Scientist: Here are the two sequences we're discussing.
Target, restriction endonuclease subunit S from Escherichia coli: MQILNRFLTAEIRSLFPSEFEETELGWVPKGWKEGTLPEIAFINSTSWTNKNQPDYINYVDLSNAKDGRIYSIEKLSFNDAPSRARRILKKDDLIFGLVRPANRSFAYVHVDGLTGSTGFAVIRAQKTIYKNFIYYFVTYDKNIEELARIADGGAYPAIKPDDICTLPLIIP
Starting binder, a nanobody: EVQLVESGGGLVQTGDSLRLSCAASGSTFIPFPMAWFRQAPGKQRELVARVFISGETGYADFAKVRFTISRDTAKQTVYLQMSSLRPEDTAVYYCAVLDRGTLYWGQGTQVTVSS

A model of the two together, with the target as the first chain:
Amino acid sequence: MQILNRFLTAEIRSLFPSEFEETELGWVPKGWKEGTLPEIAFINSTSWTNKNQPDYINYVDLSNAKDGRIYSIEKLSFNDAPSRARRILKKDDLIFGLVRPANRSFAYVHVDGLTGSTGFAVIRAQKTIYKNFIYYFVTYDKNIEELARIADGGAYPAIKPDDICTLPLIIP
Amino acid sequence: EVQLVESGGGLVQTGDSLRLSCAASGSTFIPFPMAWFRQAPGKQRELVARVFISGETGYADFAKVRFTISRDTAKQTVYLQMSSLRPEDTAVYYCAVLDRGTLYWGQGTQVTVSS
Repeated sequence: MQILNRFLTAEIRSLFPSEFEETELGWVPKGWKEGTLPEIAFINSTSWTNKNQPDYINYVDLSNAKDGRIYSIEKLSFNDAPSRARRILKKDDLIFGLVRPANRSFAYVHVDGLTGSTGFAVIRAQKTIYKNFIYYFVTYDKNIEELARIADGGAYPAIKPDDICTLPLIIP
Repeated sequence: EVQLVESGGGLVQTGDSLRLSCAASGSTFIPFPMAWFRQAPGKQRELVARVFISGETGYADFAKVRFTISRDTAKQTVYLQMSSLRPEDTAVYYCAVLDRGTLYWGQGTQVTVSS
């Protein structure tokens, strides 16, 4: 049985539908099908490297994201930044905390120019039409409960980004 | 549990404007999408407008020229600005939010547009 049947009830689908049937602004999906998150999202695709280090970053730590919001952003020189301050964030990214998923350390990114902790999975829509659905899918309570269950299976209560990719999904 | 309180309904004349408000409480989450629906007597409840976490908005065809949805995320409040009101806009207007997979509804606010 697909977990998404309850997520995508008729009422919930009415909140999304016109963006999926596309006009001159995009494509027209014939119907929904089973798939996985990497078919519609890039995950952890851009990071600062030894060759691309900026002088300064606007840093979001794991503790500063919760329930869809970023609460604090700290400007740091790159040389003073924690070693995990490496994920390049873009507007419309979902950042999802990998440690203790039940803590709901996730946020929607509303501006370019931020840097996130490697304690986040950075989930970026491959097309603009997927961005709102990706947020609802990944932050749906039953999916977070499943990720928390996976995290509890280890000595440290964390998941890997690939664990998010195992969640059952119906995509457009 | 999310609780929703609508306000701003009332009796107005054709051509008037009216602003509805909906405040969400009882959750630390930012509910999304937040939406307005309406139900006229003897009719099914229908979507009017919605706003997603991204800030993107969407409208039913009847609303897209005359109505504007907006939100104040800090106050967890969504607004519906209605302009050029017509008698056929008479309905109970409901706020709705999708929060953690559950669609929550307010009690509704009556809008009556006289000719």
Where on the target does the binder sit?

Colleague: Mostly against two helical stretches of the target, E11 to L15 and K131 to D141, plus the loop residues F16 and P17. Target residues D67 to R69, R104 and Y108 line the edges. In the starting binder, CDR1 places F32 and P33 by Y136 and L15. CDR2 brings F52, I53 and S54 to N132, Y108 and their neighbors, while CDR3 adds L98 and R100. Binder numbers simply count along the chain, not by an antibody scheme. Every structure and every verdict on binding here is computed; nobody has measured any of it.

Scientist: Start with the double variant P33K and F52P, one substitution in CDR1 and one in CDR2. How does it stack up against the starting binder on binding?

Colleague: P33 rests on the target's L15 and Y136, and F52 covers L15, F16, N132 and Y136. The variant is predicted to fall far behind, so the starting binder remains the running best. Neither new side chain gets a dependable placement in the model. A likely reason is that the pair puts a charge beside nonpolar L15 and removes an aromatic ring, though the two effects can't be separated.

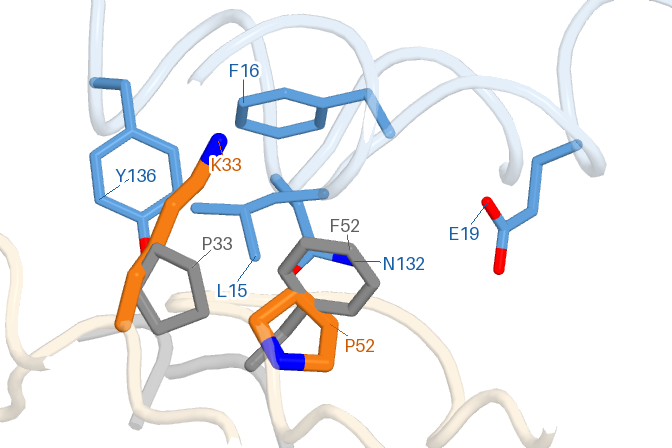
Close-up of P33K and F52P, laid onto the earlier design's pose, with old side chains gray, new ones orange and target residues L15, F16, E19, N132 and Y136 blue. Only one of the repeated predictions is pictured each time, with dashes for its possible hydrogen bonds; a bond that most other predictions lack is treated as absent in the text.

Scientist: Would P33L, at that same CDR1 position, be a gain or a loss for binding to the target?

Colleague: The proline it replaces touches L15 and Y136. The prediction is a gain, and a large one, so P33L becomes the running best. L33 still lies against L15 but gives up Y136. Nearby, F32 picks up F16 and N132 while losing its backbone hydrogen bond to Y136, and R50 loses its salt bridge with E19. Leucine's larger nonpolar side chain probably suits L15, but with contacts both won and lost, that explains the size of the gain only in part.

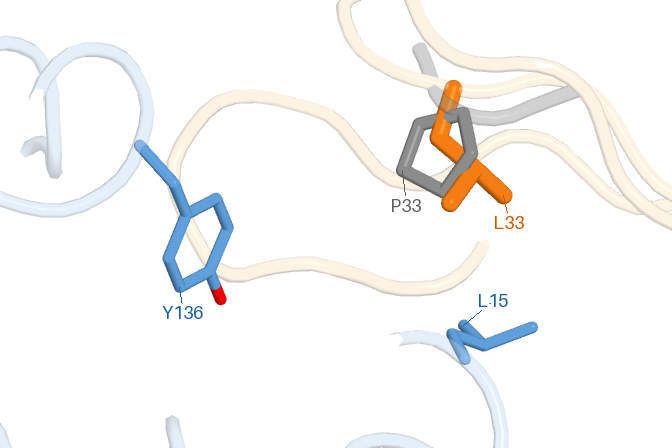
Close-up of P33L, with target residues L15 and Y136.

Scientist: Next, I30L in CDR1 together with R100G in CDR3. Which direction does binding move?

Colleague: I30 shares a backbone-to-backbone hydrogen bond with D67 and lies on G68 and R69. R100 forms a salt bridge with D67 and touches D141, but it also sits close to R104, another positive charge. Predicted binding moves upward, by a clear margin, and both substitutions join the running best. L30 keeps all of I30's contacts, G100 forms a backbone-to-backbone hydrogen bond with D141, and the binder's A74 gains a backbone hydrogen bond to R69. Relief from the repulsion at R104 may help, but the pair doesn't show which substitution matters.

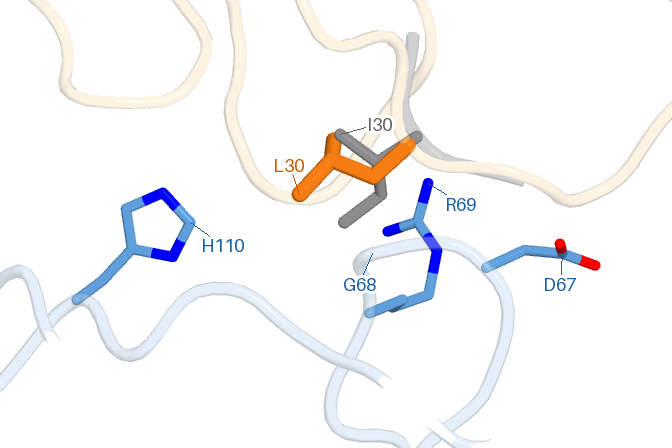
Close-up of I30L, with target residues D67, G68, R69 and H110.

Scientist: Does combining F52K and S54N, both in CDR2, weaken the interaction between the binder and the target?

Colleague: In the running best, F52 packs against F16, P17 and N132. S54 touches Y108 and K131 and hydrogen-bonds with N132. Yes, the interaction is predicted to weaken greatly, and the running best stands. The model can't place either new side chain with confidence. Trading an aromatic ring for a charged chain at 52 is a plausible cause, but S54N could contribute too.

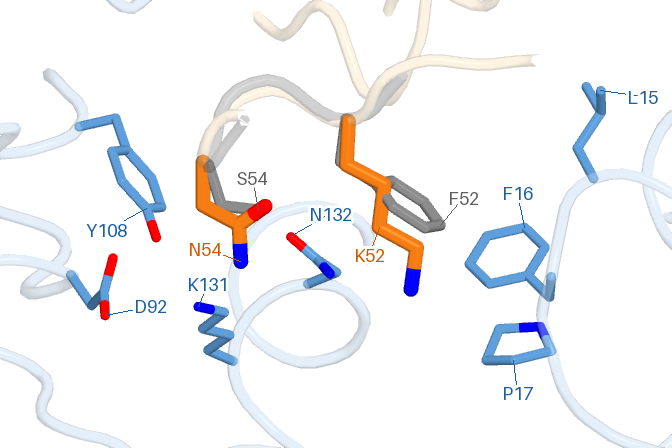
Close-up of F52K and S54N, laid onto the earlier design's pose, with target residues L15, F16, P17, D92, Y108, K131 and N132.

Scientist: How does binding shift, if at all, with L30T in CDR1 plus R50V in CDR2?

Colleague: L30 has the D67 backbone bond and its contacts with G68 and R69. R50 lies on L15, and its side chain hydrogen-bonds to L15's backbone. Binding is predicted to shift downward, so the running best is unchanged. T30 retains the contacts of L30, but V50 makes only a slight touch on L4. The binder moves somewhat: E56 gains a salt bridge with K131, while F52 loses F16 and L47 loses L15. Valine's side chain can't hydrogen-bond, which probably accounts for some of the loss.

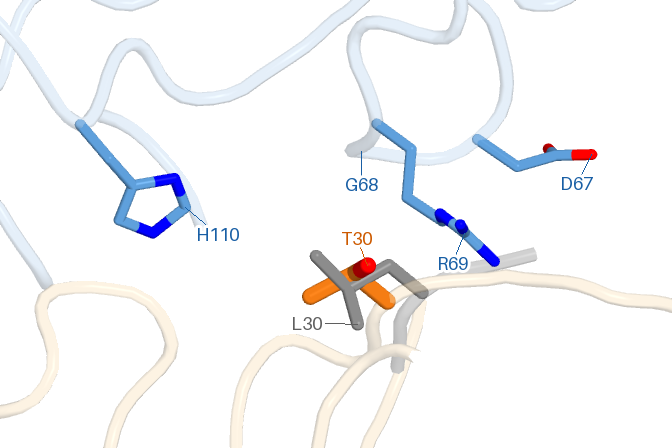
Close-up of L30T, with target residues D67, G68, R69 and H110.

Scientist: Now a single substitution in CDR2, S54D. How does it compare with the running best?

Colleague: S54 touches Y108 and K131 and hydrogen-bonds with N132. The variant is predicted to land far behind, and the running best holds. D54 has no lasting contact with the target, and the binder shifts, costing L30 its contact with R69 and I53 its backbone hydrogen bond to H110. The contacts don't explain why: a negative charge might have been expected to suit K131.

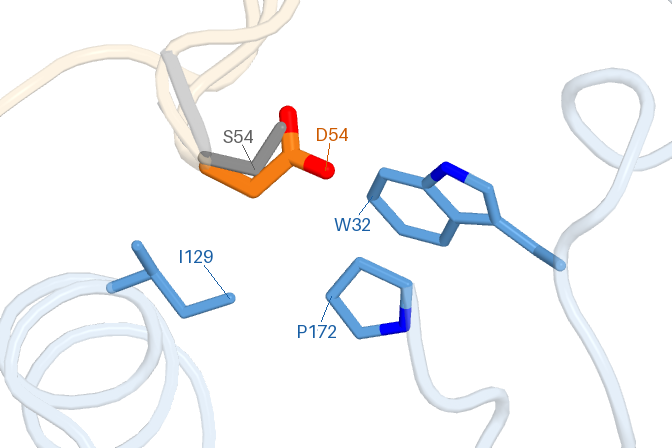
Close-up of S54D, with the old binder laid onto the new pose and target residues W32, I129 and P172.

Scientist: Would G101M, in CDR3, be a gain or a loss?

Colleague: G101 only grazes Y136 and Y140. The variant is a predicted loss, of moderate size, and isn't kept. M101 does pack against Y140, and L98 reaches F16. Next door, though, G100 gives up its backbone bond with D141 and makes one to Y136 instead. The longer side chain may disturb that part of the loop.

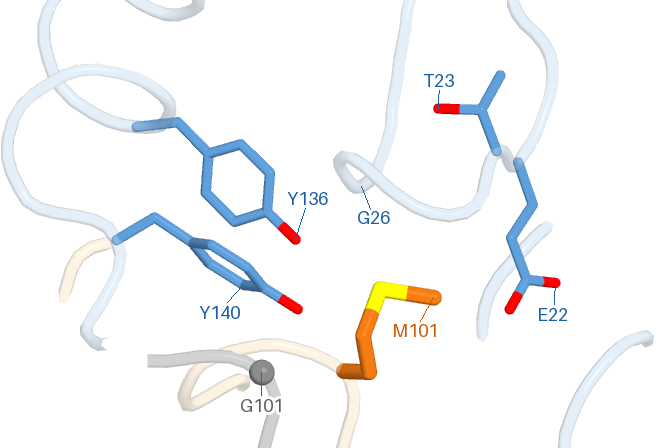
Close-up of G101M, with the old binder laid onto the new pose and target residues E22, T23, G26, Y136 and Y140.

Scientist: Which direction does binding move with L30V and G100L together, in CDR1 and CDR3?

Colleague: L30 bonds to D67 through its backbone and lies on G68 and R69, while G100 has its backbone bond with D141. The predicted direction is downward, clearly though not drastically, so the running best stays. V30 keeps D67 and R69 but drops G68. L100 keeps the D141 bond and adds R104 and T139, yet S54 loses K131 and I53 loses its bond to H110. A nonpolar side chain beside charged R104 is a poor match, which may be part of it; the pair hides each share.

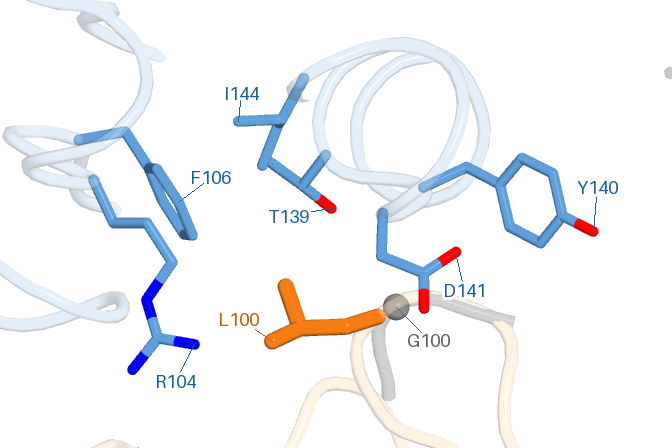
Close-up of G100L, with target residues R104, F106, T139, Y140, D141 and I144.

Scientist: Does F52Q alone weaken the interaction?

Colleague: F52 covers F16, P17 and N132. Yes, it is predicted to weaken it severely, and the substitution is dropped. The model puts the binder in a different pose, where Q52 hydrogen-bonds with W32 and, through its side chain, with the backbone of K30. Glutamine is polar and has no aromatic ring, so it probably can't replace phenylalanine against F16 and P17.

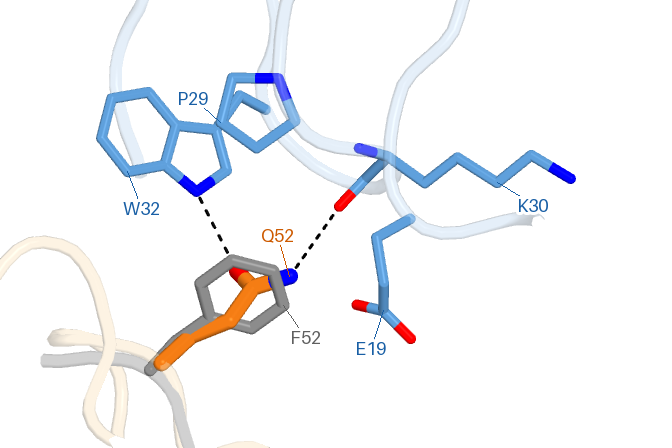
Close-up of F52Q, with the old binder laid onto the new pose and target residues E19, P29, K30 and W32.

Scientist: What about two aromatic residues in CDR2, R50W with S54F? How does binding shift?

Colleague: R50 lies on L15 and hydrogen-bonds to its backbone; S54 touches Y108 and K131 and bonds with N132. The predicted shift is steeply downward, leaving the running best in place. The pose is different again: W50 meets F16 and E19, and F54 lies among W32, Y130, F133 and P172. The large rings may favor that other, largely aromatic surface, though the pair doesn't say which one drives the move.

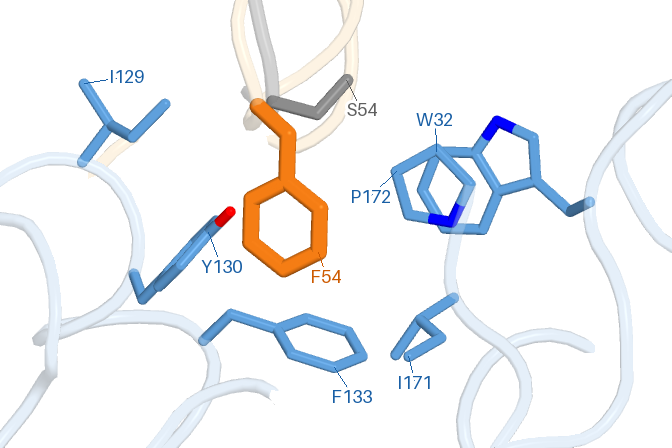
Close-up of S54F, with the old binder laid onto the new pose and target residues W32, I129, Y130, F133, I171 and P172.

Scientist: And F52Q joined with G101W in CDR3, against the running best?

Colleague: F52 packs on F16, P17 and N132, and G101 just brushes Y136 and Y140. The variant is predicted to be far behind and isn't adopted. In yet another pose, Q52 hydrogen-bonds with E19 and W101 packs against L4, F7 and L8. F52Q is already a large predicted loss by itself, so it may explain this result; what W101 adds is unclear.

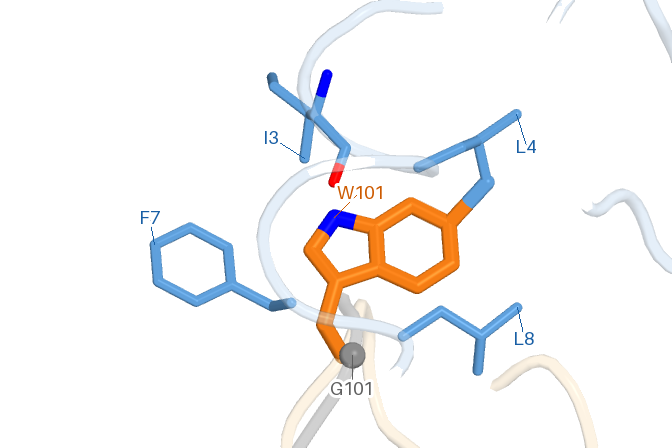
Close-up of G101W, with the old binder laid onto the new pose and target residues I3, L4, F7 and L8.

Scientist: Would G101E, a charged residue at that CDR3 position, be a gain or a loss?

Colleague: The glycine there makes only slight contact with Y136 and Y140. A loss, the models predict, of moderate size, so glycine stays. E101 packs on Y140 and hydrogen-bonds with it, but G100 loses its backbone bond with D141 and A74 loses its bond to R69. As with methionine, a larger side chain seems to cost the neighboring backbone more than it earns.

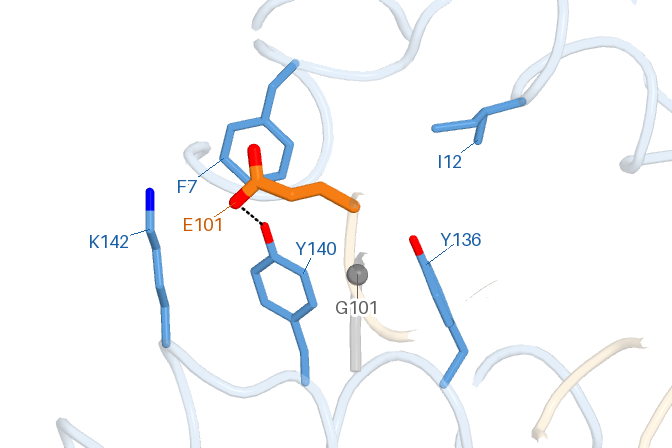
Close-up of G101E, with target residues F7, I12, Y136, Y140 and K142.

Scientist: Which direction does binding move with S54W in CDR2?

Colleague: S54 sits against Y108 and K131, with its hydrogen bond to N132. Predicted binding drops sharply, and the running best is untouched. The binder adopts a different pose, with W54 on W32 and P172. Tryptophan is probably too bulky for the space serine occupies.

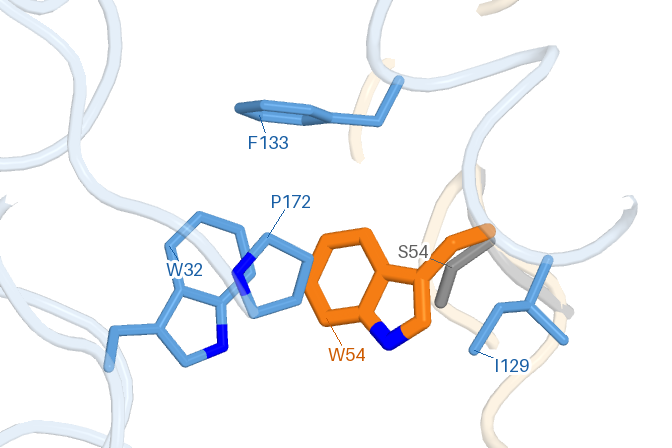
Close-up of S54W, with the old binder laid onto the new pose and target residues W32, I129, F133 and P172.

Scientist: Does trimming both loops, with L33A in CDR1 and S54G in CDR2, weaken the interaction?

Colleague: L33 packs on L15, and S54 contacts Y108, K131 and N132. No, the interaction is predicted to be essentially unaffected; with no advantage, the variant doesn't replace the running best. A33 and G54 make only faint contacts, and E56 loses its hydrogen bond with N132 and sits near the like charge of D92. In return, F52 gains L15 and E56 gains K131, which may balance the account. Opposite effects from the two substitutions could also be canceling.

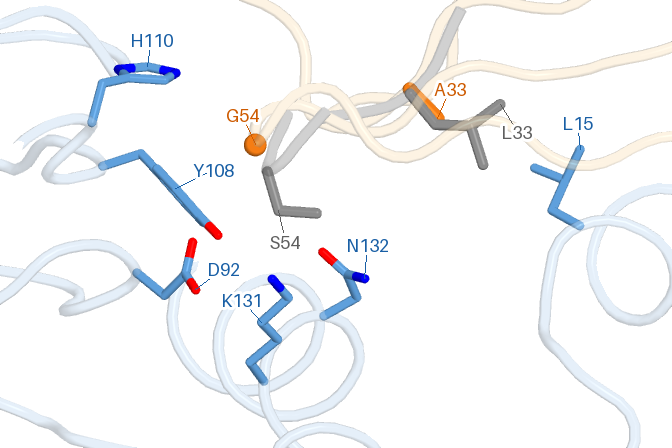
Close-up of L33A and S54G, with target residues L15, D92, Y108, H110, K131 and N132.

Scientist: How does binding shift with G100Y in CDR3?

Colleague: G100 contributes its backbone bond with D141. The predicted shift is strongly downward, so glycine remains. That's despite Y100 hydrogen-bonding with R104 and the backbone of T139, and packing on T139, Y140 and D141. The D141 backbone bond is lost, as is A74's bond to R69. The added contacts alone would suggest the opposite result; the ring's bulk is a possible cost.

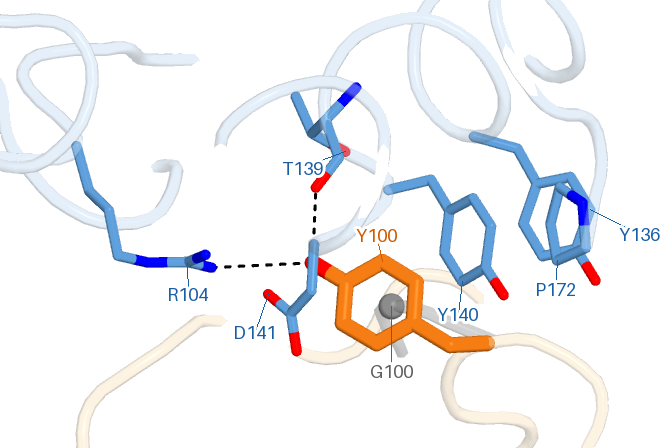
Close-up of G100Y, with target residues R104, Y136, T139, Y140, D141 and P172.

Scientist: And L30H with G101M, in CDR1 and CDR3: how does the pair compare with the running best?

Colleague: L30 holds D67 through its backbone and covers G68 and R69; G101 barely meets Y136 and Y140. The pair is predicted to be far behind, and the running best stands. H30 keeps those contacts and adds a hydrogen bond to G68's backbone, while M101 reaches L4, L8, Y136 and Y140. But L47 loses L15 and I53 loses its bond to H110. G101M alone is a smaller predicted loss, so polar histidine probably adds to the damage.

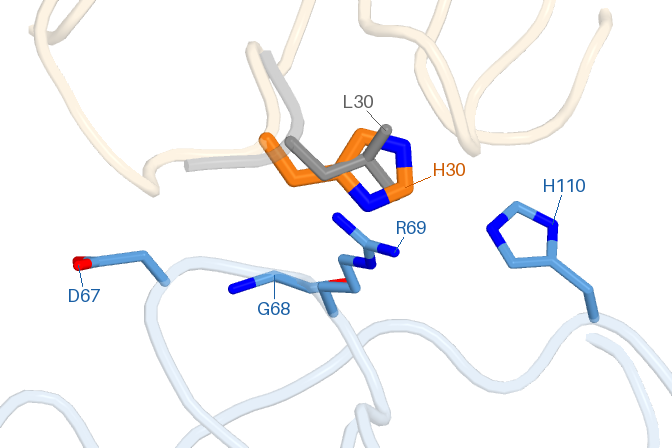
Close-up of L30H, with target residues D67, G68, R69 and H110.

Scientist: So which design finishes as the overall best?

Colleague: The one carrying P33L, I30L and R100G, predicted to bind far better than the starting binder.
Final binder: EVQLVESGGGLVQTGDSLRLSCAASGSTFLPFLMAWFRQAPGKQRELVARVFISGETGYADFAKVRFTISRDTAKQTVYLQMSSLRPEDTAVYYCAVLDGGTLYWGQGTQVTVSS

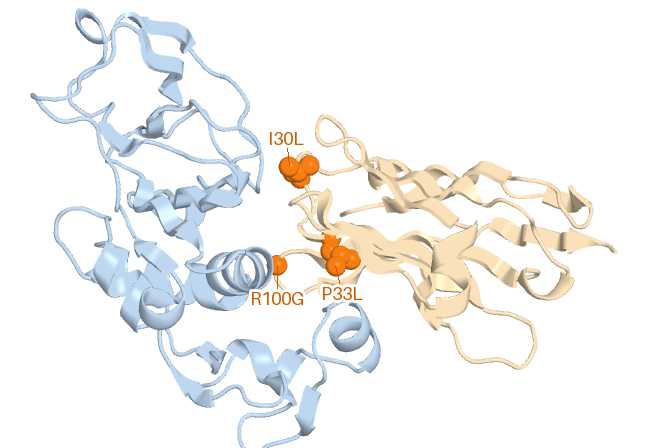
The whole final complex, target pale blue and binder pale orange, with the side chains that differ from the start as orange spheres.

Scientist: What does this target want from a binder, then?

Colleague: Above all, the predictions favor an aromatic residue at 52, where phenylalanine covers F16, P17 and N132. Glutamine alone is a large predicted loss, and lysine and proline fail in pairs. At 54 they favor a small residue: aspartate and tryptophan each lose heavily alone, while glycine is tolerated alongside L33A.

At 33, leucine against L15 is favored over proline. Alanine may do nearly as well, but it's tested only with S54G. Arginine at 50 looks worth keeping for its bond to L15's backbone, although its replacements, too, come only in pairs.

In CDR3, glycine is favored at both 100 and 101. Tyrosine at 100, and methionine or glutamate at 101, all lose despite making new contacts, so filling that space is best avoided. At 30, leucine is the safest choice, held more loosely because every change there comes with another. The broader lesson is that a new contact helps only if the rest of the interface keeps its place.